The target is a MYND-type domain-containing protein from Pleurotus, possibly a single domain of it: MIPAASPGQETSVRQECKKLSFQALQTAHSGNHCAAEQLYLRIVRTKTCVFGAQSVETAASHNALGELYVKMNRLAEAESEFMTAVGIRSRAGPDHVFDAAVSRENLAQVYEMTRRILAAKNMRLLGAPNKILCAYYYCPRAVLSIVQLSTCGQCKAVFYCSDACQLKDWKPRHKRFCKAM

The starting binder is an antibody Fv: VH: EVQLQESGPSLVKPSQTLSLTCSVTGDSLTNSYWSWIRKFPGNKLEYMGYIFSEEDIYYHPSLKSRISITRDTSKNQYYLQLNSVTTEDTATYYCASLSGDVWGAGTTVTVSS VL: DIVLTQSPATLSVTPGDSVSLSCRASQSIGFVLHWYQQKSHESPRLLIKYTSMLDSGIPSRFSGSGSGTDFTLSINSVETEDFGMYFCQQSTTDVLTFGGGTKLEIK

A model of the two together, with the target as the first chain:
Amino acid sequence: MIPAASPGQETSVRQECKKLSFQALQTAHSGNHCAAEQLYLRIVRTKTCVFGAQSVETAASHNALGELYVKMNRLAEAESEFMTAVGIRSRAGPDHVFDAAVSRENLAQVYEMTRRILAAKNMRLLGAPNKILCAYYYCPRAVLSIVQLSTCGQCKAVFYCSDACQLKDWKPRHKRFCKAM
Amino acid sequence: EVQLQESGPSLVKPSQTLSLTCSVTGDSLTNSYWSWIRKFPGNKLEYMGYIFSEEDIYYHPSLKSRISITRDTSKNQYYLQLNSVTTEDTATYYCASLSGDVWGAGTTVTVSS
Amino acid sequence: DIVLTQSPATLSVTPGDSVSLSCRASQSIGFVLHWYQQKSHESPRLLIKYTSMLDSGIPSRFSGSGSGTDFTLSINSVETEDFGMYFCQQSTTDVLTFGGGTKLEIK
């Protein structure tokens, strides 16, 4: 029924979606979050049609849209988008382990923001034993083993690769949401 | 490959302490979070708690005053202690990974005088 | 505490039927709902995590859906090995609770 996209069509769509994604980022940076949302929704629809709803290409756009919704404080929408990304990326195989961990950490931070601390911990622990990210956004990226990480001593639900990353994440983010468990 | 096996007494008298051992093979105890779950007569499940380390332990609030979960990494075992038991603690006790991917076979404990 | 109410308590079907099992939460739990299966004389087994994520090795005839307070486990074309107890569990708060279970049995 529906013809499969040719290799040339897929390449053209990737280039167009890359341009739209860059535009969406610039639009969001300028403060026009509603316009950025519309651009990301267009990207998700296009990738769904060309690569499939369960593709890693589509998952990347769900993750990006979730990040925008966090900035807009639309946490229910962010949760839904990150859940979609986690579901796809967790099945995507070893080449996508890092990206799956990124989406799990993003979703866990939404749970943290909505005061669902145990849910946040358990989402991070879906990567146990060796596919867990440090929660500090600017940490040099690698998935780590649970034995290489330490938790916040108060909530025990956020994992850090070092005291430096924990300190850097405290005031800008974690302090507002940390609750003793 | 990871296997869990519960062991301990099948009969405990009221007011005594129930003590169970979970032996873990196929993985190091330090690599995961490990839990205790029990199933009452009538198919009601209760999540009792978990341990990662002595600084990272969770107890269900309804049990917090009488439960202790500990571990011995040299034996690759973790333990449940439940103090001051009553007949309402009669259940099948399971050890499991926190994720729920791996479970022991369970051990039935009856509390009766 | 969050109460999970499962219905029906017992569901009698013939192999090949498609079925849906309900779990209703006393307050919104978002997507933080998990499903377990326990067959006779076996330990529980995780089927689905976070509403719809199939655990590794679980057949694709199992699926999960829902959000908020109403959740469904679906089995498309029940097989003879699927009979047993099914439990939902939530982990939204630090008081983890299970539903009362649904027994899936042969008609």

The site is largely helical. The heavy chain (HC) meets target L118, K121, L125, I146 and K156, while the light chain (LC) covers E79, S80, M83, V86, Y111 and several residues from R116 to L126. Binder residues carry HC or LC, all others belong to the target, and numbering is sequential along each chain. All structures and outcomes here are computed, and none has been tested by experiment.

Design 1 makes HC Y33F and HC F52W. HC Y33 lies against target K121, L125 and I146, and HC F52 also meets I146. After these mutations, how well does the antibody bind?

Result: Far less well, by prediction. No reliable pose emerges, so the new contacts are unknown. The lost hydroxyl or the bulkier tryptophan could be responsible.

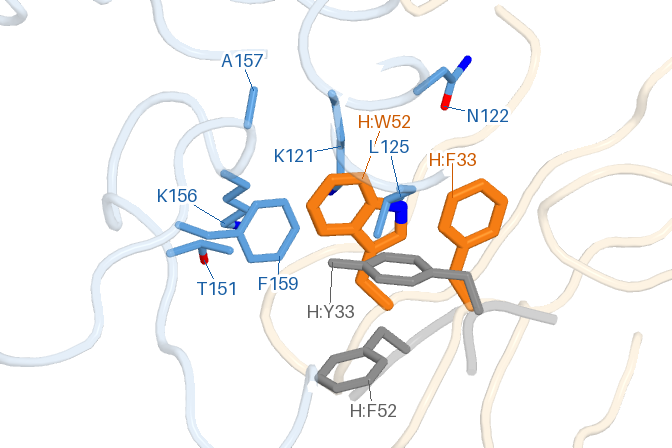
HC Y33F and HC F52W are overlaid on the earlier pose near target K121, L125 and K156, with old side chains gray, new ones orange and target residues blue. Each close-up shows one of several predicted models, with close polar atoms joined by dashes; a bond that most other predictions lack is treated as absent in the text.

Design 2 makes LC Y50R and LC T92N. LC Y50 nestles among target M83, Y111, M123 and L126 and hydrogen-bonds to the backbone of A119 and M123. LC T92 rests on R116. Is this variant a stronger binder?

Result: No, it is predicted to be much weaker, and it cannot be placed with confidence. A charged arginine plausibly suits this hydrophobic patch poorly, though the two mutations are not separated.

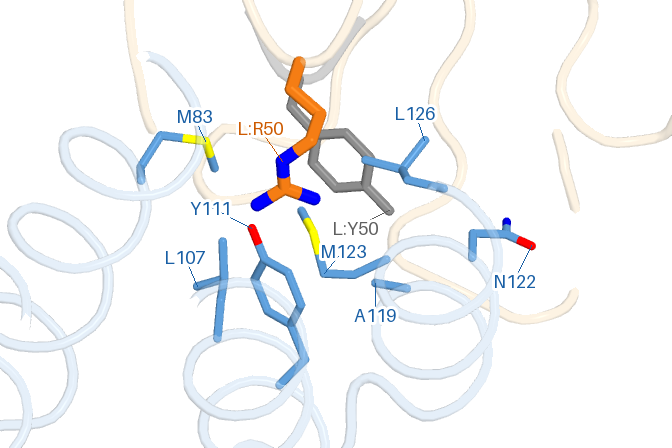
LC Y50R is overlaid on the earlier pose among target M83, Y111, M123 and L126.

Design 3 makes HC E55N and HC L98P. HC E55 has a backbone hydrogen bond with target K156, and HC L98 grazes N122 and L125. Is the pair likely to make the binder stickier?

Result: No, the prediction is less sticky. The K156 bond survives and HC N31 gains P129, but the proline makes no lasting contact. HC Y33 loses its packing on K121 and I146, and HC Y50 its hydrogen bond to K121. Proline may reshape CDR-H3 and disturb these residues, although the lost charge could also matter.

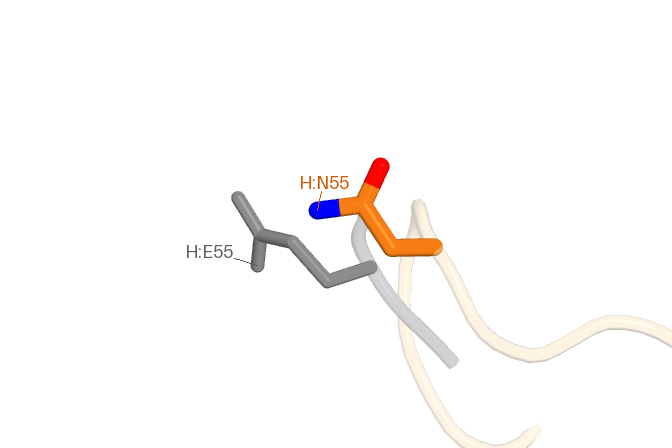
HC E55N is shown with no target residue near enough to draw.

Design 4 makes HC L98M and LC D94N. The leucine only brushes target N122 and L125, as the aspartate does L118. Do these mutations leave binding intact?

Result: Yes, and predicted binding improves. HC M98 settles against L125, while LC N94 just reaches M181. The longer, flexible methionine may fit the target leucine better, but the credit cannot be divided. Both mutations carry forward into the best design so far.

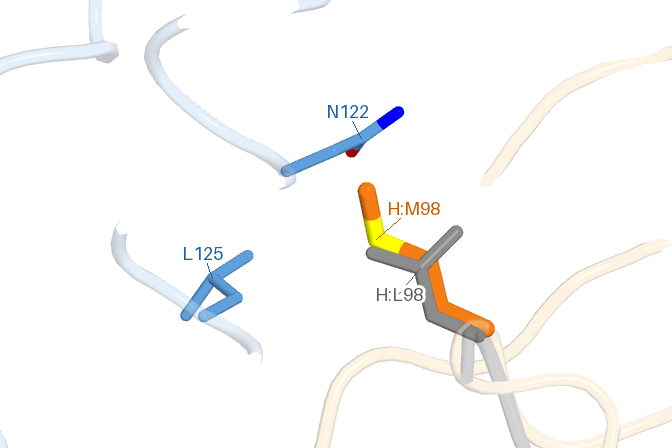
HC L98M is shown beside target N122 and L125.

Design 5 makes HC F52Y, on a ring that leans against target I146. Would it bind more weakly than the best design so far, or more strongly?

Result: Probably neither, as the predictions are roughly equal. Tyrosine keeps the I146 contact, suggesting that the ring does the work and the hydroxyl adds little. The mutation is not kept.

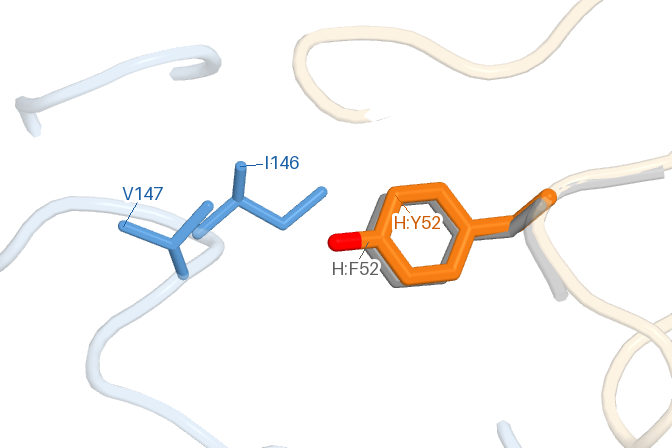
HC F52Y is shown beside target I146 and V147.

Design 6 makes HC S32H, at a CDR-H1 serine with no stable target contact. Does it do anything to binding at all?

Result: Not really, it is computed to be neutral. The histidine also finds no steady partner, which probably explains the lack of effect. The best design so far is unchanged.

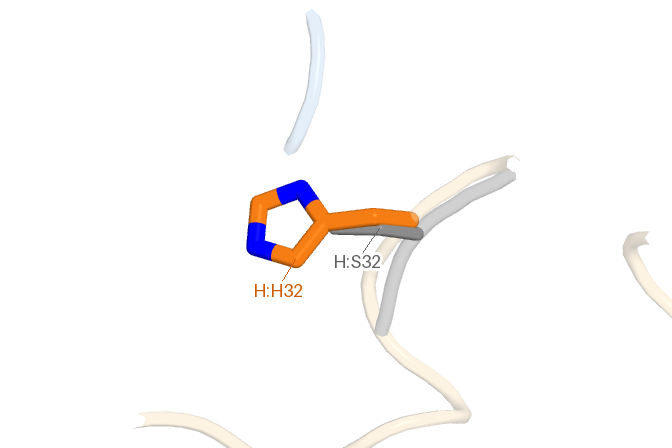
HC S32H is shown with no target residue within drawing range.

Design 7 makes HC F52I and LC T92E, replacing side chains that rest on target I146 and R116, respectively. How well does the antibody bind afterward?

Result: Far less well, according to the prediction, and without a trustworthy pose. Isoleucine may be a poor substitute for a flat ring, or glutamate may fit badly despite its complementary charge. There are no contacts to settle the matter.

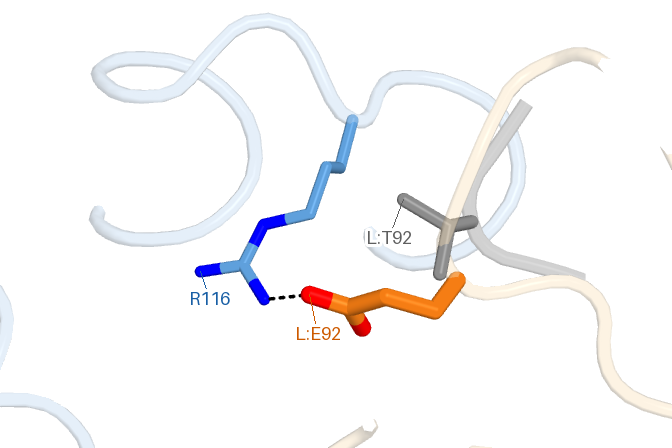
LC T92E is shown with target R116.

Design 8 makes HC N31Y, LC I29D, LC K49V and LC N94Q. The framework residue LC K49 lies against target L126. The others make only glancing contacts: HC N31 with P129, I146 and V147, LC I29 with R116, and LC N94 with M181. Is this a stronger binder?

Result: No, it is modelled as much weaker. HC Y31 packs against V147, LC D29 gains a backbone hydrogen bond with R116, and LC Q94 skims L118 and A180. However, LC V49 loses L126 and LC T92 loses R116. Those losses may outweigh the gains, or a charge at LC 29 may unsettle CDR-L1.

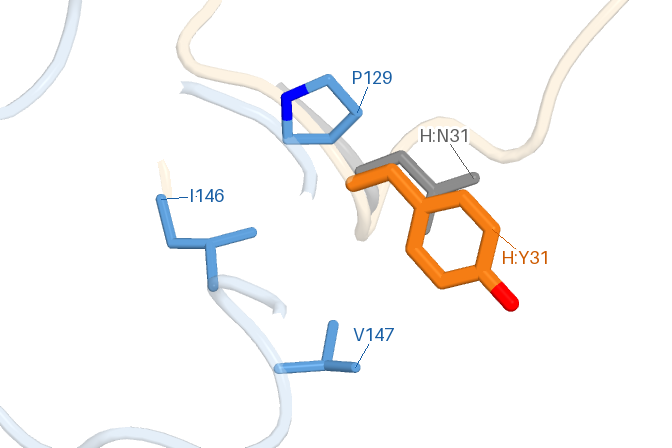
HC N31Y is shown near target P129, I146 and V147.

Design 9 makes LC Y50G alone. This CDR-L2 tyrosine contacts target M83, Y111, M123 and L126, with hydrogen bonds to the backbone of A119 and M123. Is glycine likely to make the binder stickier?

Result: No, it is expected to be far less sticky. Glycine keeps only a faint contact with L126. LC F31 loses E79 and S80, and HC Y50 loses its bond to K121. New contacts from LC M53 to S90 and LC S91 to N122 do not compensate. The tyrosine appears to anchor the light chain by filling the hydrophobic patch.

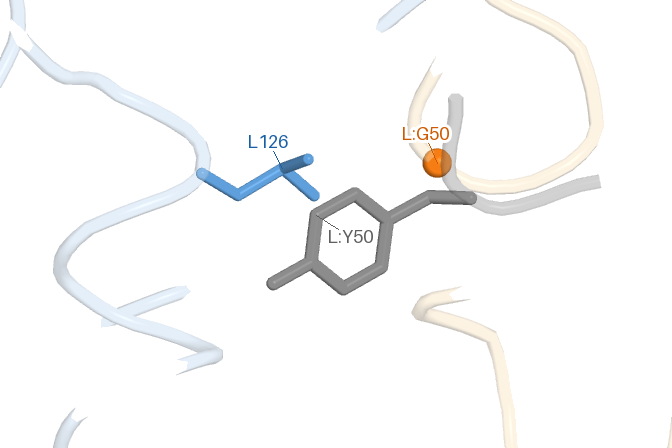
LC Y50G is shown near target L126, with the old binder overlaid on the new pose.

Design 10 makes HC S32H, HC F52Y, LC L54R and LC T92D. HC F52 meets target I146 and LC T92 meets R116, while HC S32 and LC L54 have no regular partner. Does this set leave binding intact?

Result: Yes, and it improves the computed binding. LC D92 forms a salt bridge with R116. HC H32 and HC N31 both pack against P129, HC Y52 keeps I146, and LC M53 gains G87. LC R54 has no steady contact, and LC Y50 loses its bond to A119. The salt bridge is an appealing explanation, since each HC mutation is neutral alone, but this design does not isolate it. All four mutations carry forward.

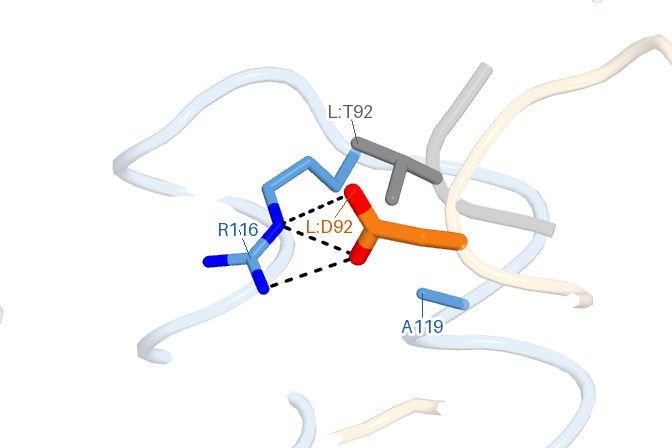
LC T92D is shown with target R116 and A119.

Design 11 makes LC T93R, at a CDR-L3 threonine that lightly touches target L118. Would it bind more weakly than the best design so far, or more strongly?

Result: More strongly, the prediction says. LC S91 gains a backbone hydrogen bond with N122, and LC D92 bonds backbone to backbone with A119. Yet LC R93 sits near the like charge of R116, HC Y50 loses its L118 contact and K121 bond, and HC M98 loses L125. The loop may be better seated, but the contacts do not clearly explain the gain. The mutation is kept.

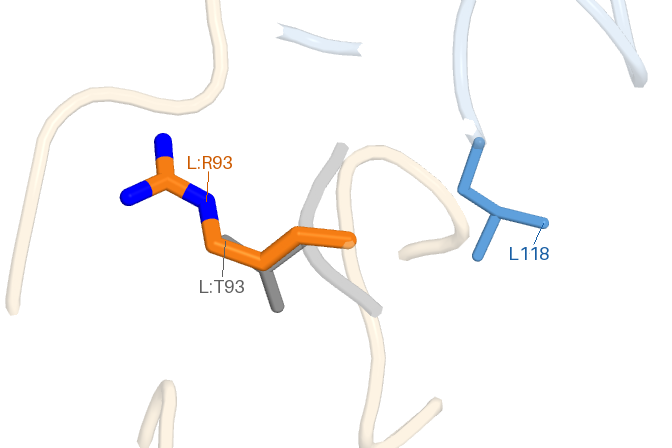
LC T93R is shown beside target L118.

Design 12 makes LC D92E. The aspartate holds a salt bridge with target R116 and a backbone bond with A119. Does one extra methylene do anything to binding?

Result: Yes, it weakens predicted binding. Glutamate keeps the salt bridge but loses the A119 bond. New hydrogen bonds from LC Y50 to the M123 backbone and LC S91 to N122 do not rescue it, nor does the separation of LC R93 from R116. The shorter aspartate probably pairs the charges while letting the loop lie closer to the target.

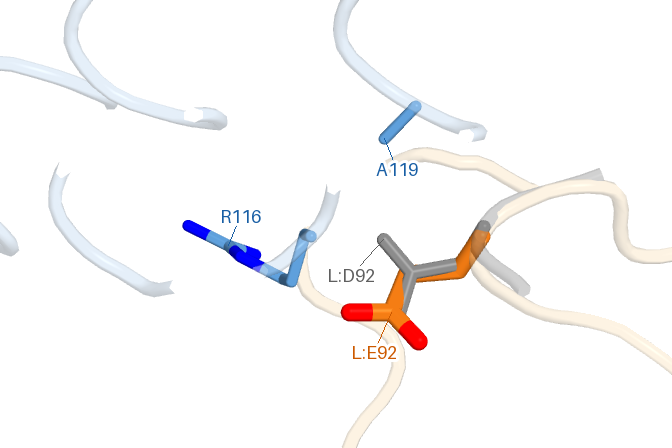
LC D92E is shown with target R116 and A119.

Design 13 makes HC T30S and LC F31N. HC T30 skims target I146 and V147, while LC F31 lies across E79, S80 and M83. After these mutations, how well does the antibody bind?

Result: Less well than before, by prediction. HC S30 keeps the same light contacts, but LC N31 only grazes E79 and M83. The likelier cause is the lost phenyl ring, since a small amide covers much less of that helix.

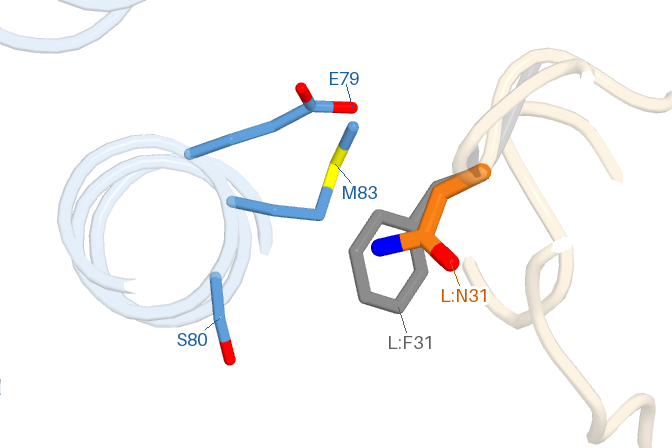
LC F31N is shown beside target E79, S80 and M83.

Design 14 makes HC Y52K, replacing the CDR-H2 ring that rests on target I146. Is this variant a stronger binder?

Result: No, its predicted binding is far weaker. Lysine still meets I146, but three hydrogen bonds vanish: HC Y33 to K121, LC S91 to N122 and LC D92 to A119. HC Y50 regains its K121 bond, and HC M98 and LC N94 pack against L125 and M181, to no avail. A rigid ring here may brace the wider interface in a way that a flexible, charged chain cannot.

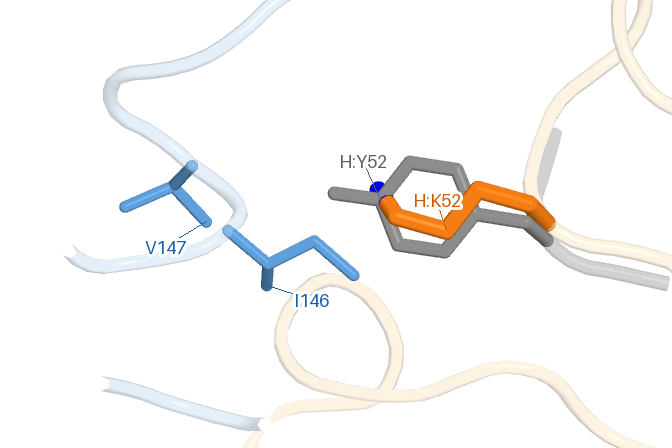
HC Y52K is shown beside target I146 and V147.

Design 15 makes LC G30H and LC D92T. The glycine brushes target E79 and R116, and the aspartate pairs with R116 and the A119 backbone. Is the binder likely to become stickier?

Result: No, it is modelled as far less sticky. The pose shifts, both new residues lie against M83, and LC T92 makes a backbone hydrogen bond with Y111. Despite some new packing elsewhere, HC N31 loses P129, LC F31 loses E79, and HC Y33 loses its K121 bond. Removing the salt bridge or adding bulk at the glycine could displace the binder.

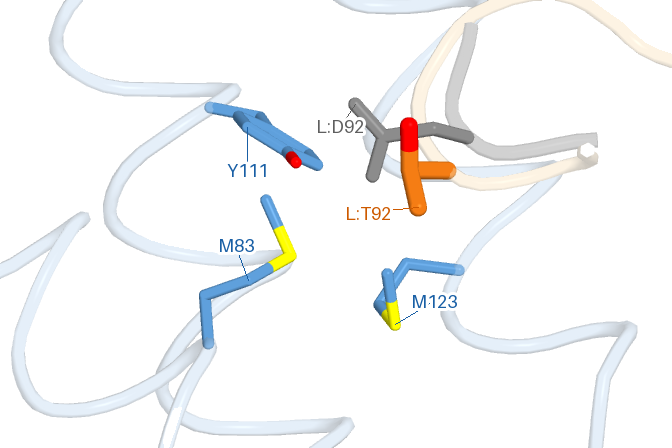
LC D92T is shown near target M83, Y111 and M123, with the old binder overlaid on the new pose.

Design 16 makes HC Y52H, HC E55R, LC F31L and LC R93T. HC Y52 meets target I146, HC E55 has a backbone bond with K156, LC F31 covers E79, S80 and M83, and LC R93 lies near R116. Do these mutations leave binding intact?

Result: No, they severely impair predicted binding. HC H52 and HC R55 keep their predecessors' contacts, and LC T93 grazes L118. LC L31 keeps M83 and makes a backbone bond with E79, but loses S80. The bonds from HC Y33 to K121 and LC S91 to N122 disappear, although HC Y50 bonds to K121 again. Smaller packing surfaces and a positive charge near K156 may contribute, as may undoing design 11.

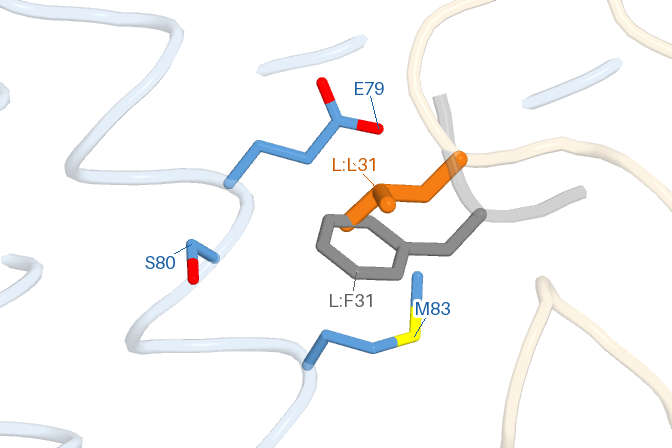
LC F31L is shown beside target E79, S80 and M83.

The best design overall is design 11, which has a confidently modelled interface and is predicted to bind far better than the start. It carries HC S32H, HC F52Y, HC L98M, LC L54R, LC T92D, LC T93R and LC D94N.

Its sequence is: VH: EVQLQESGPSLVKPSQTLSLTCSVTGDSLTNHYWSWIRKFPGNKLEYMGYIYSEEDIYYHPSLKSRISITRDTSKNQYYLQLNSVTTEDTATYYCASMSGDVWGAGTTVTVSS VL: DIVLTQSPATLSVTPGDSVSLSCRASQSIGFVLHWYQQKSHESPRLLIKYTSMRDSGIPSRFSGSGSGTDFTLSINSVETEDFGMYFCQQSDRNVLTFGGGTKLEIK

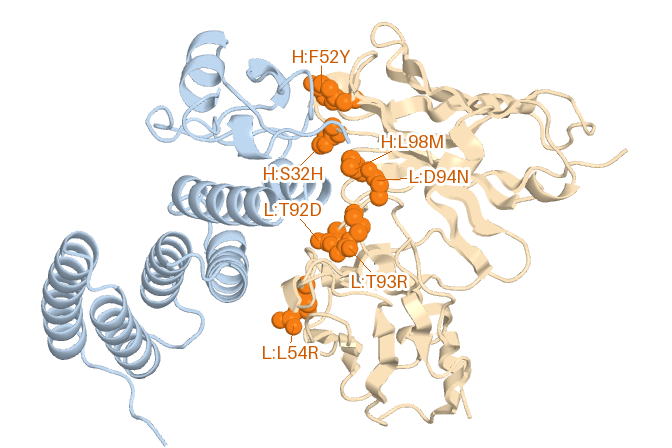
The final complex shows the target in pale blue and the binder in pale orange, with side chains that differ from the start as orange spheres.

Against this target, the predictions favor three aromatic contacts: tyrosine at LC 50 on the patch of M83, M123 and L126, phenylalanine at LC 31 across E79, S80 and M83, and phenylalanine or tyrosine at HC 52 on I146. In CDR-L3 they favor aspartate over glutamate at LC 92, facing R116, and arginine at LC 93, for less clear reasons. The best design also surrounds K121 with HC Y33, HC Y50 and a salt bridge from HC D56, and keeps LC K49 on L126, though none of these is tested alone.

The predictions disfavor stripping the side chain from LC 50, placing lysine at HC 52 and lengthening the acid at LC 92. Proline at HC 98, added bulk at LC 30 and smaller residues at LC 31 also look worth avoiding, although that evidence comes only from combined mutations.